Designing a minibinder against a phasin protein

The target, a phasin protein from Burkholderiaceae or possibly one domain of it: MTTNDEMLLRSMTALVSAHSKAISRFGANVVVMTKFLEAVLPQLSGAQIERTVQAFRAQIGEAMAVADADAGVLPGEYRATLIEQSNVLLNRLGGNAPPASTSSH

The starting binder, 92 residues long: SKYKKLFLEQLEKLPAPIKAMKLAVADMGDDENKKIAEETVKEVAKRKDILKSLVSSSVSDKTAKKALKQLAKSPIGPIVLKDPRVKKLLKE

A model of the two together, with the target as the first chain:
């Protein structure tokens, strides 16, 4: 094995490590945001959820416009994932409304 | 040259996920995370350029094959495993 072969394998390992660290960091940020959202949603009234949905749709619309402006640089999966995951969250906002009343049993 | 060419083709796929992370972080408005994402994109691009240079100049096709197998088995292997030629390589 030559010195250049060793450099290639070490450089590839460093590249893989850099990607893995970035993916882990981004994934952890997503988990933190998801857990915070899960804690907040049950505390919102129906009216607060309704306003939140309206604001969220507007903000996702803005993110989609930015993604469209950068379409030549971004993989198509970015835009598709943005749509898919925003719809998942919109469904949870409708499904996480507080119950109107609770019984002791 | 077969595995050198295949390795270089797969290497071009790697920056795209990091670029998407940069855009998502920039849209969040958190300056610290934005800075970290930008630095990460630059680091990945730099290391990719080093690898391209090494593969083009003096690395054997046998070493390129070994490196591609390691990449395919790594945590980011799914990016390259979409290519059937890479999947076939793991069966060897």
């Amino acid at each position: 094995m030559t010195t250049n072969d060793e450099m290639l394998l070490r450089s590839m390992t460093a590249l893989v490590s850099a990607h893995s660290k970035a993916i882990s960091r981004f994934g952890a940020n997503v988990v933190v945001m998801t857990k915070f959202l899960e804690a907040v949603l049950p505390q919102l009234s129906g009216a607060q959820i309704e306003r939140t949905v309206q604001a969220f749709r507007a903000q996702i619309g803005e993110a989609m416009a930015v993604a469209d402006a950068d379409a030549g640089v971004l993989p198509g999966e970015y835009r598709a994932t943005l749509i898919e995951q925003s719809n998942v969250l919109l469904n949870r906002l409708g499904g996480n409304a507080p119950p109107a009343s609770t019984s002791s049993h | 040259s077969k595995y050198k060419k295949l390795f270089l083709e797969q290497l071009e796929k790697l920056p795209a996920p990091i670029k998407a992370m940069k855009l998502a972080v920039a849209d969040m408005g958190d300056d610290e995370n934005k800075k970290i994402a930008e630095e990460t994109v630059k680091e990945v691009a730099k290391r990719k350029d080093i690898l391209k240079s090494l593969v083009s100049s003096s690395v054997s096709d046998k070493t390129a094959k070994k490196a591609l197998k390691q990449l395919a088995k790594s945590p980011i292997g799914p990016i390259v495993l979409k290519d059937p030629r890479v999947k076939k390589l793991l069966k060897e």

The main site follows a target helix whose Leu8, Met12, Leu15, Val16 and Phe26 form a hydrophobic stripe, with polar Asp5, His19 and Arg25 alongside. A second target patch includes Leu74, Pro75 and Tyr78. None of these binders has been made or tested; all structures and binding effects are computed predictions. Each step mutates the binder and is compared with the parent, the best design so far.

Step 1. Q: Is A67V predicted to weaken binding to the target? A: No, predicted binding is essentially unchanged. In binder helix 3, Ala67 only grazes target Leu8, Leu9 and Met12. The larger valine packs against Leu8 and Met12, but binder Phe7 loses its own contact with that methionine, so one hydrophobic contact may simply replace another. The starting design remains the parent.

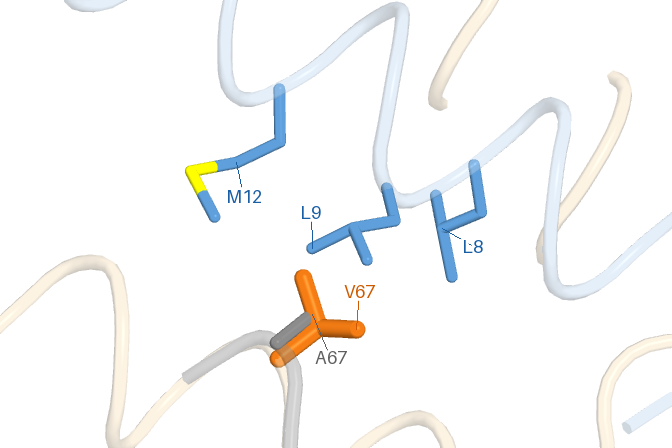
A67V is shown with the old side chain in gray, the new one in orange, and target Leu8, Leu9 and Met12 in blue. Dashes in these pictures mark polar contacts in a single prediction; the text follows the consensus of the predictions, so the two can differ.

Step 2. Q: Is the binder expected to bind better with L54W? A: No, it is expected to bind about the same. Leu54, in binder helix 2, rests on target Met7 and Leu8. Tryptophan keeps Met7 but trades Leu8 for Asn4, while binder Leu71 parts from target Met12. The extra bulk seems to rearrange the packing without improving it, and is not kept.

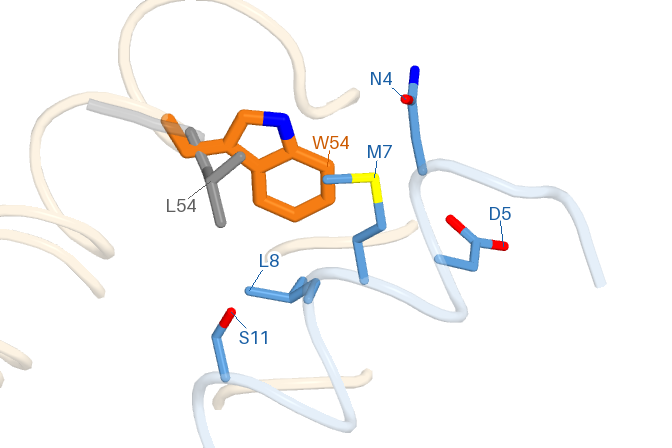
L54W is shown with target Asn4, Asp5, Met7, Leu8 and Ser11.

Step 3. Q: Would the L11P variant be predicted to bind better or worse than the parent? A: Far worse, by prediction. Binder Leu11 hardly reaches target Leu15, yet with proline the binder cannot be placed reliably on the target. Proline lacks the backbone NH that a helix uses for hydrogen bonding, so damage to binder helix 1 is a likely cause. Leucine stays.

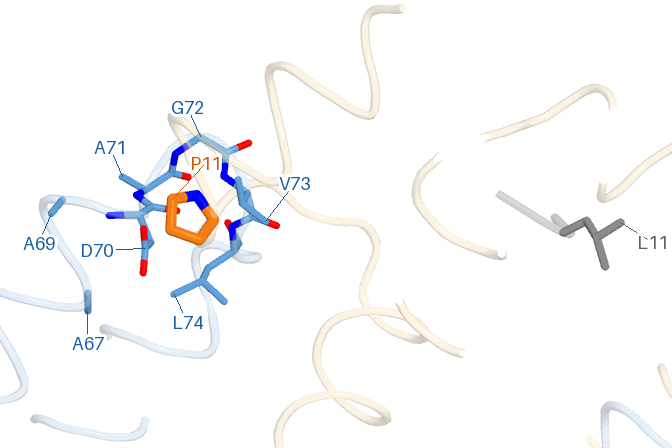
The L11P variant is overlaid on the parent's pose, with target Asp70, Val73 and Leu74 among the residues drawn.

Step 4. Q: How does A67V+I76G alter the modelled interaction? A: The modelled interaction is diminished. In the parent, binder loop residue Ile76 lies against target Val16 and His19; the variant's contacts are uncertain. Since A67V alone is neutral, suspicion falls on glycine, which removes a hydrophobic side chain and may loosen the loop. Neither mutation is kept.

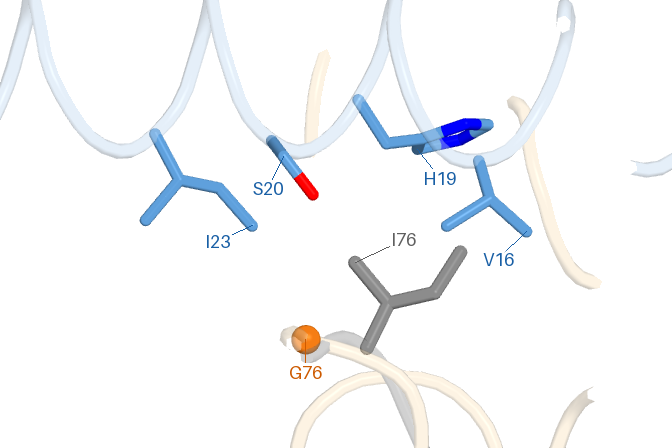
I76G is overlaid on the parent's pose, with target Val16, His19, Ser20 and Ile23.

Step 5. Q: Does F7K make this a weaker binder in the prediction? A: Yes, predicted binding is far weaker. Phe7, in binder helix 1, covers target Met12, and the lysine variant has no dependable binding arrangement. A charged group probably suits this greasy surface poorly and may also disturb the binder's own packing. The parent stands.

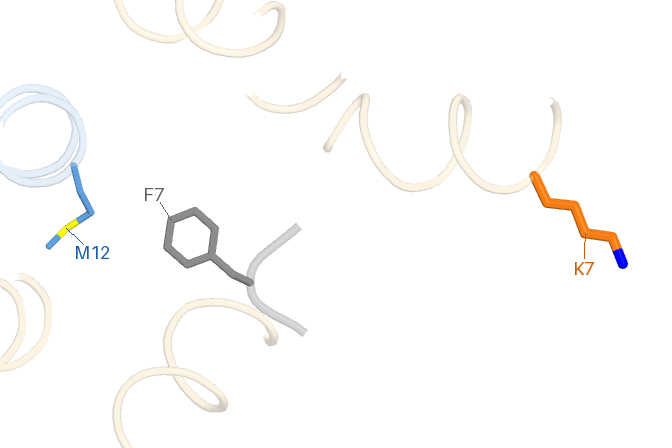
F7K is overlaid on the parent's pose, with target Met12.

Step 6. Q: Is computed binding better with I76R? A: No, computed binding is worse. Arginine replaces the binder loop isoleucine that meets target Val16 and His19, and the resulting complex is too uncertain to read. Together with step 4, this suggests that the position needs a hydrophobic side chain, for which length alone is no substitute. Isoleucine stays.

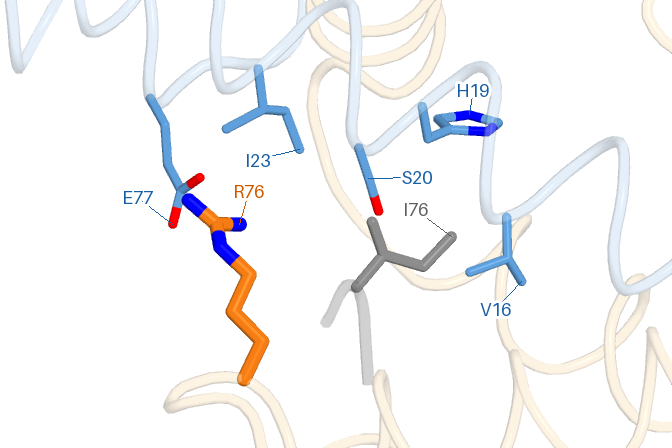
I76R is overlaid on the parent's pose, with target Val16, His19, Ser20, Ile23 and Glu77.

Step 7. Q: Is T40D+L51A expected to bind better or worse than the parent? A: It is expected to bind far better. Both positions lie in binder helix 2. Thr40 only brushes target Ala22, whereas aspartate packs there and forms a salt bridge with target Arg25. Binder Leu51 presses on target Ser11, Met12 and Leu15, while alanine makes little contact. Elsewhere, binder Lys19 gains a salt bridge to target Asp70, although hydrogen bonds to target His19 and Asp5 disappear. Charge pairing may help, and the smaller side chain may let the binder settle differently, but neither mutation is tried alone. The double mutant becomes the parent.

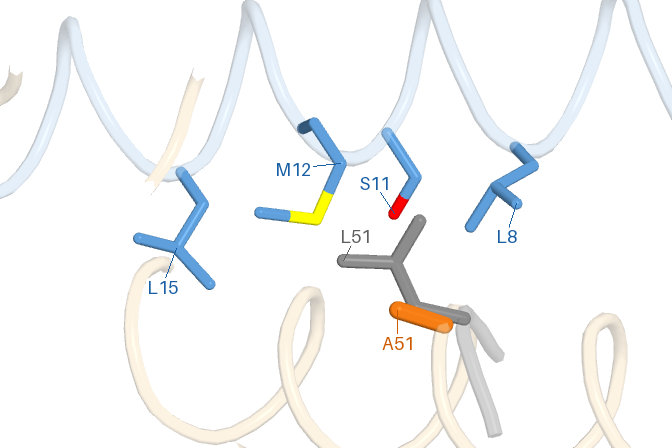
L51A is shown with target Leu8, Ser11, Met12 and Leu15.

Step 8. Q: How does L23K change the predicted interaction? A: It leaves the predicted strength about the same. Like leucine, lysine at this position in binder helix 1 lies against target Val66, Leu74 and Tyr78, presumably through its hydrocarbon stem. It also pairs with target Asp70, but binder Lys19 loses that salt bridge, suggesting an even exchange. The mutation is dropped.

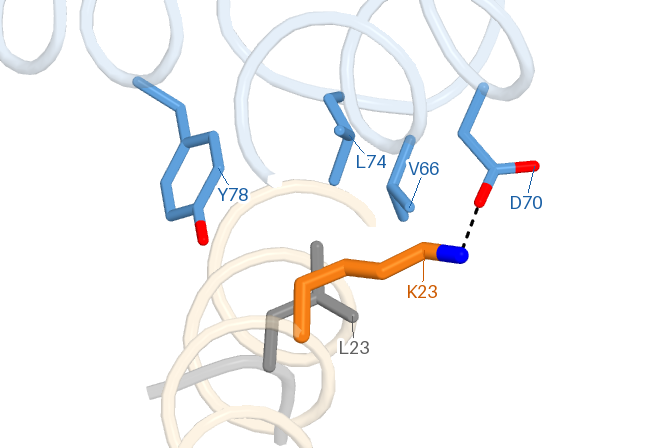
L23K is shown with target Val66, Asp70, Leu74 and Tyr78.

Step 9. Q: Does K48L weaken modelled binding? A: No, modelled binding is stronger. Both side chains at this position in binder helix 2 only skim target Leu15, so direct contacts do not explain the gain. Elsewhere, binder Pro17 meets target Pro75, and the binder's own Pro75 eases off target Ser20. Leucine might steady the binder's helical packing. K48L joins the parent.

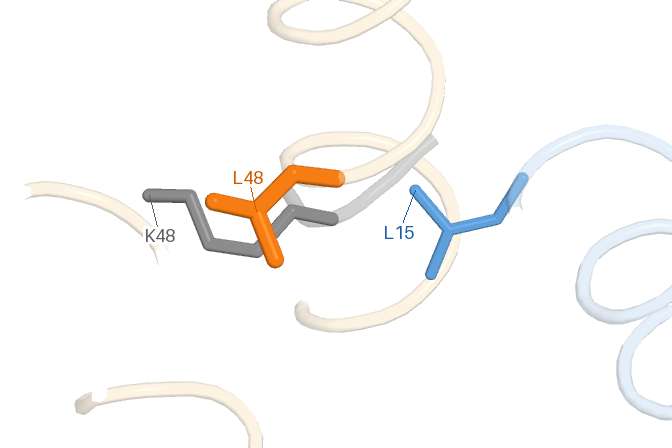
K48L is shown with target Leu15.

Step 10. Q: Is the binder predicted to bind better with P75S? A: Yes, predicted binding is better. Binder Pro75, in a loop, makes only glancing contact with target Val16, Ser20 and Ile23. Serine hydrogen-bonds to target His19 and the backbone of Ser20, and packs against Ser20. Binder Ile76 also reaches target Leu15, while binder Val44 leaves target His19. Unlike proline, serine can donate hydrogen bonds, which plausibly suits this polar spot. P75S is carried forward.

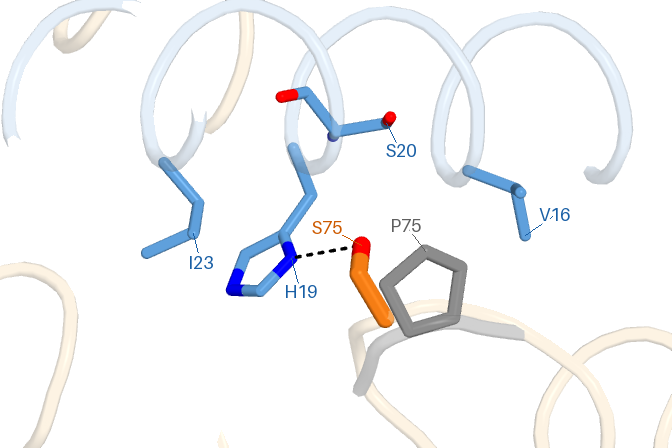
P75S is shown with target Val16, His19, Ser20 and Ile23.

Step 11. Q: Would A24F be expected to bind better or worse than the parent? A: Neither; expected binding is about the same. Ala24, in binder helix 1, scarcely meets target Tyr78, while phenylalanine reaches target Phe26 and Val30. However, binder Val41 loses target Phe26, and target Arg25 exchanges its salt bridge with binder Asp40 for a hydrogen bond with binder Asn33. Gains and losses appear to cancel, and alanine stays.

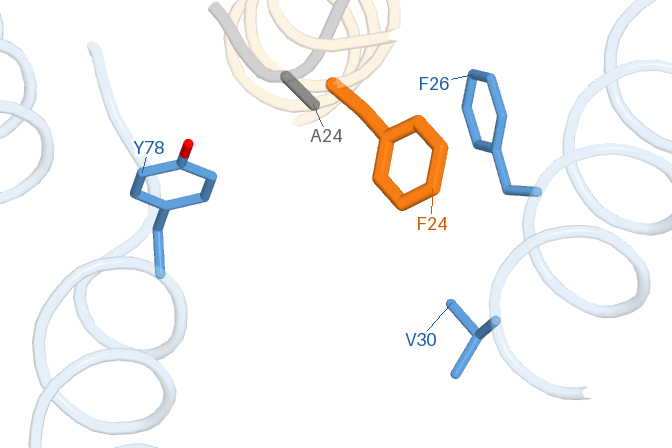
A24F is shown with target Phe26, Val30 and Tyr78.

Step 12. Q: How does R47I alter the computed interaction? A: The computed interaction is diminished. Arg47, in binder helix 2, rests on target Ala14 and Leu15; isoleucine keeps both and adds Ser11. But binder Val41 loses target Phe26, and binder Ser75 loses its packing and backbone hydrogen bond at target Ser20, despite forming another hydrogen bond there. The branched side chain may shift the fit unfavorably. Arginine stays.

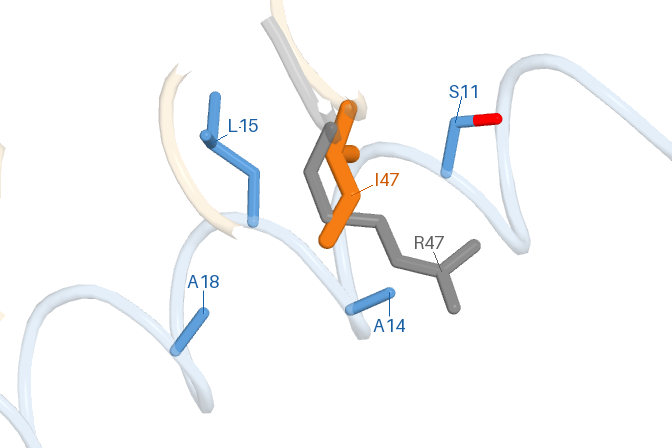
R47I is shown with target Ser11, Ala14, Leu15 and Ala18.

Step 13. Q: Is V25S predicted to make the binder weaker? A: Yes, predicted binding is far weaker. Val25, in binder helix 1, sits against target Phe26, which the small, polar serine hardly reaches. Binder Lys19 also loses target Asp70 and Val73, while binder Leu14 regains its starting contacts with target Leu15 and His19. Losing a hydrophobic support probably lets the helix shift. Valine stays.

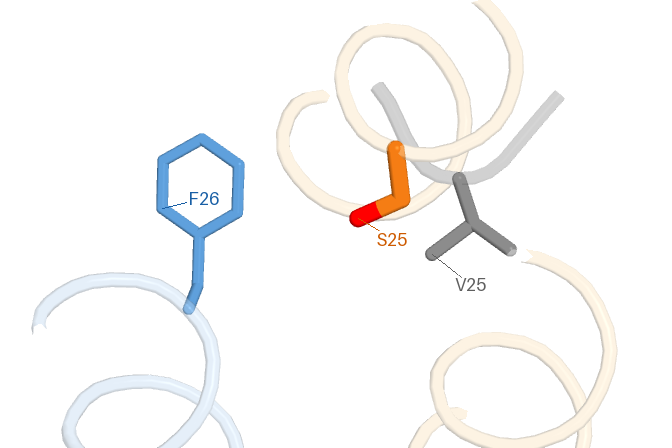
V25S is shown with target Phe26.

Step 14. Q: Is modelled binding better with L14R+L23Q? A: No, modelled binding is worse. In binder helix 1, position 14 swaps a faint contact with target Leu15 for one with His19. Binder Gln23 keeps target Leu74 and Tyr78 but loses Val66. The salt bridge to target Asp70 and binder Ser75's hydrogen bond to target His19 also vanish. Replacing either leucine with a polar residue could be responsible, and both mutations are dropped.

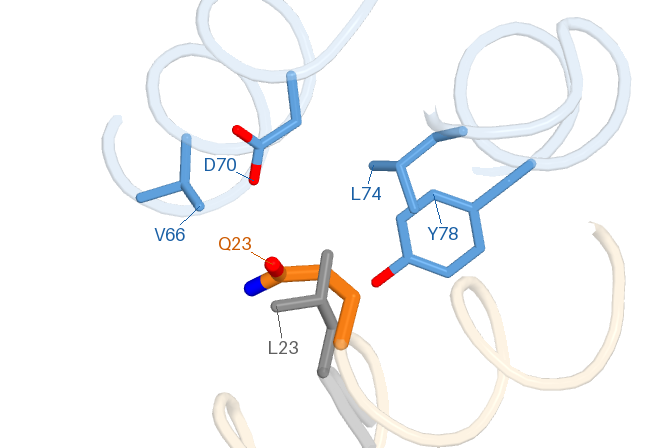
L23Q is shown with target Val66, Asp70, Leu74 and Tyr78.

Step 15. Q: Is E43Q+S74D predicted to bind better or worse than the parent? A: It is predicted to bind worse. Position 43, in binder helix 2, still only grazes target Ala18, and binder loop position 74 still rests on target Val16. Nearby, binder Ser75 and Ile76 lose packing with target Ser20 and Leu15, respectively. A charge beside hydrophobic valine may unsettle the loop, though E43Q could contribute too. The parent stands.

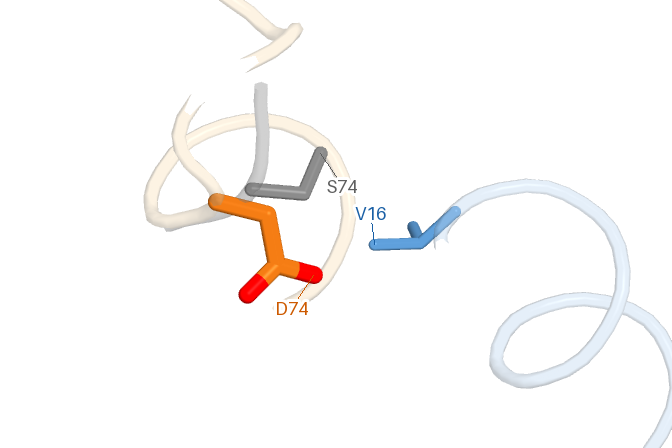
S74D is shown with target Val16.

Step 16. Q: What does L23I+S57N do to the modelled interaction? A: It leaves the modelled strength essentially unaltered. In binder helix 1, Ile23 retains leucine's contacts with target Val66, Leu74 and Tyr78 and adds Asp70, which loses its salt bridge to binder Lys19. Binder loop position 57 remains at the fringe of target Asn4. Both swaps seem conservative enough to be tolerated, but neither is kept.

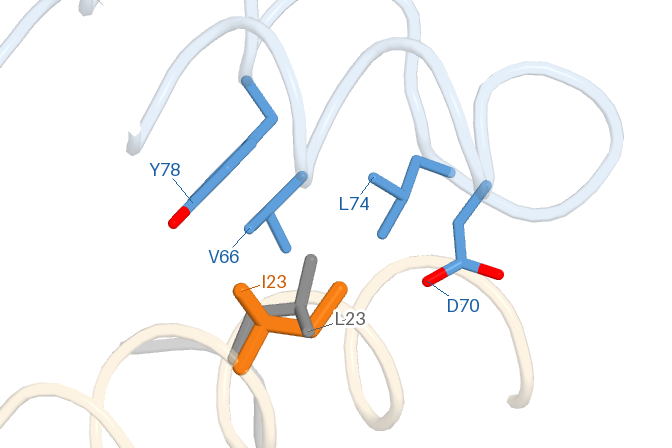
L23I is shown with target Val66, Asp70, Leu74 and Tyr78.

Step 17. Q: Does K66I weaken predicted binding? A: No, predicted binding is about the same. Lysine and isoleucine at this position in binder helix 3 both lean on target Leu9. The lysine stem probably supplies enough nonpolar surface already, and the parent is retained.

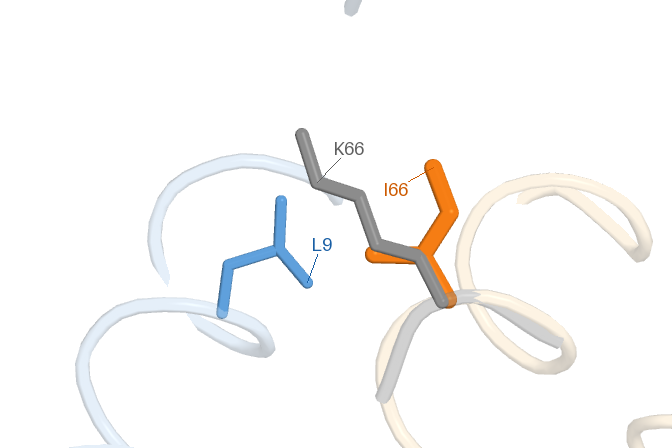
K66I is shown with target Leu9.

The best design overall carries T40D+K48L+L51A+P75S. It is predicted to bind far better than the starting binder, and its interface is modelled with confidence.

Its sequence: SKYKKLFLEQLEKLPAPIKAMKLAVADMGDDENKKIAEEDVKEVAKRLDIAKSLVSSSVSDKTAKKALKQLAKSSIGPIVLKDPRVKKLLKE

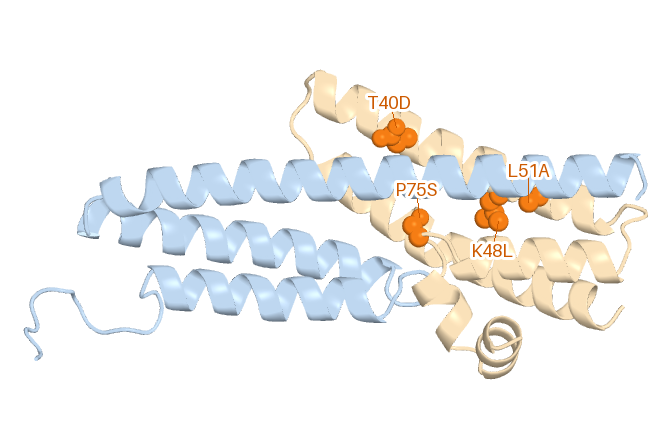
The final complex shows the target in pale blue, the binder in pale orange, and side chains that differ from the start as orange spheres.

For this target, the predictions favor hydrophobic cover along the main helix: binder Phe7 on target Leu8 and Met12, binder Ile76 on target Leu15 and His19, and binder Val25 on target Phe26. Against target Val66, Leu74 and Tyr78, binder position 23 appears to need hydrocarbon surface, whether from leucine, isoleucine or a lysine stem.

Around that core, they favor matched polar groups, notably serine at binder position 75 for target His19 and Ser20. Binder Asp40, facing target Arg25, is favored jointly with a small Ala51. Along the same binder helix, leucine is preferred to lysine at 48, and arginine to isoleucine at 47.

The predictions argue against proline at binder position 11, lysine at 7, serine at 25, and glycine or arginine at 76, as well as the pairs L14R+L23Q and E43Q+S74D. Extra hydrophobic bulk at 24, 54 or 67 brings no predicted gain, apparently because each new contact comes at the cost of an existing one.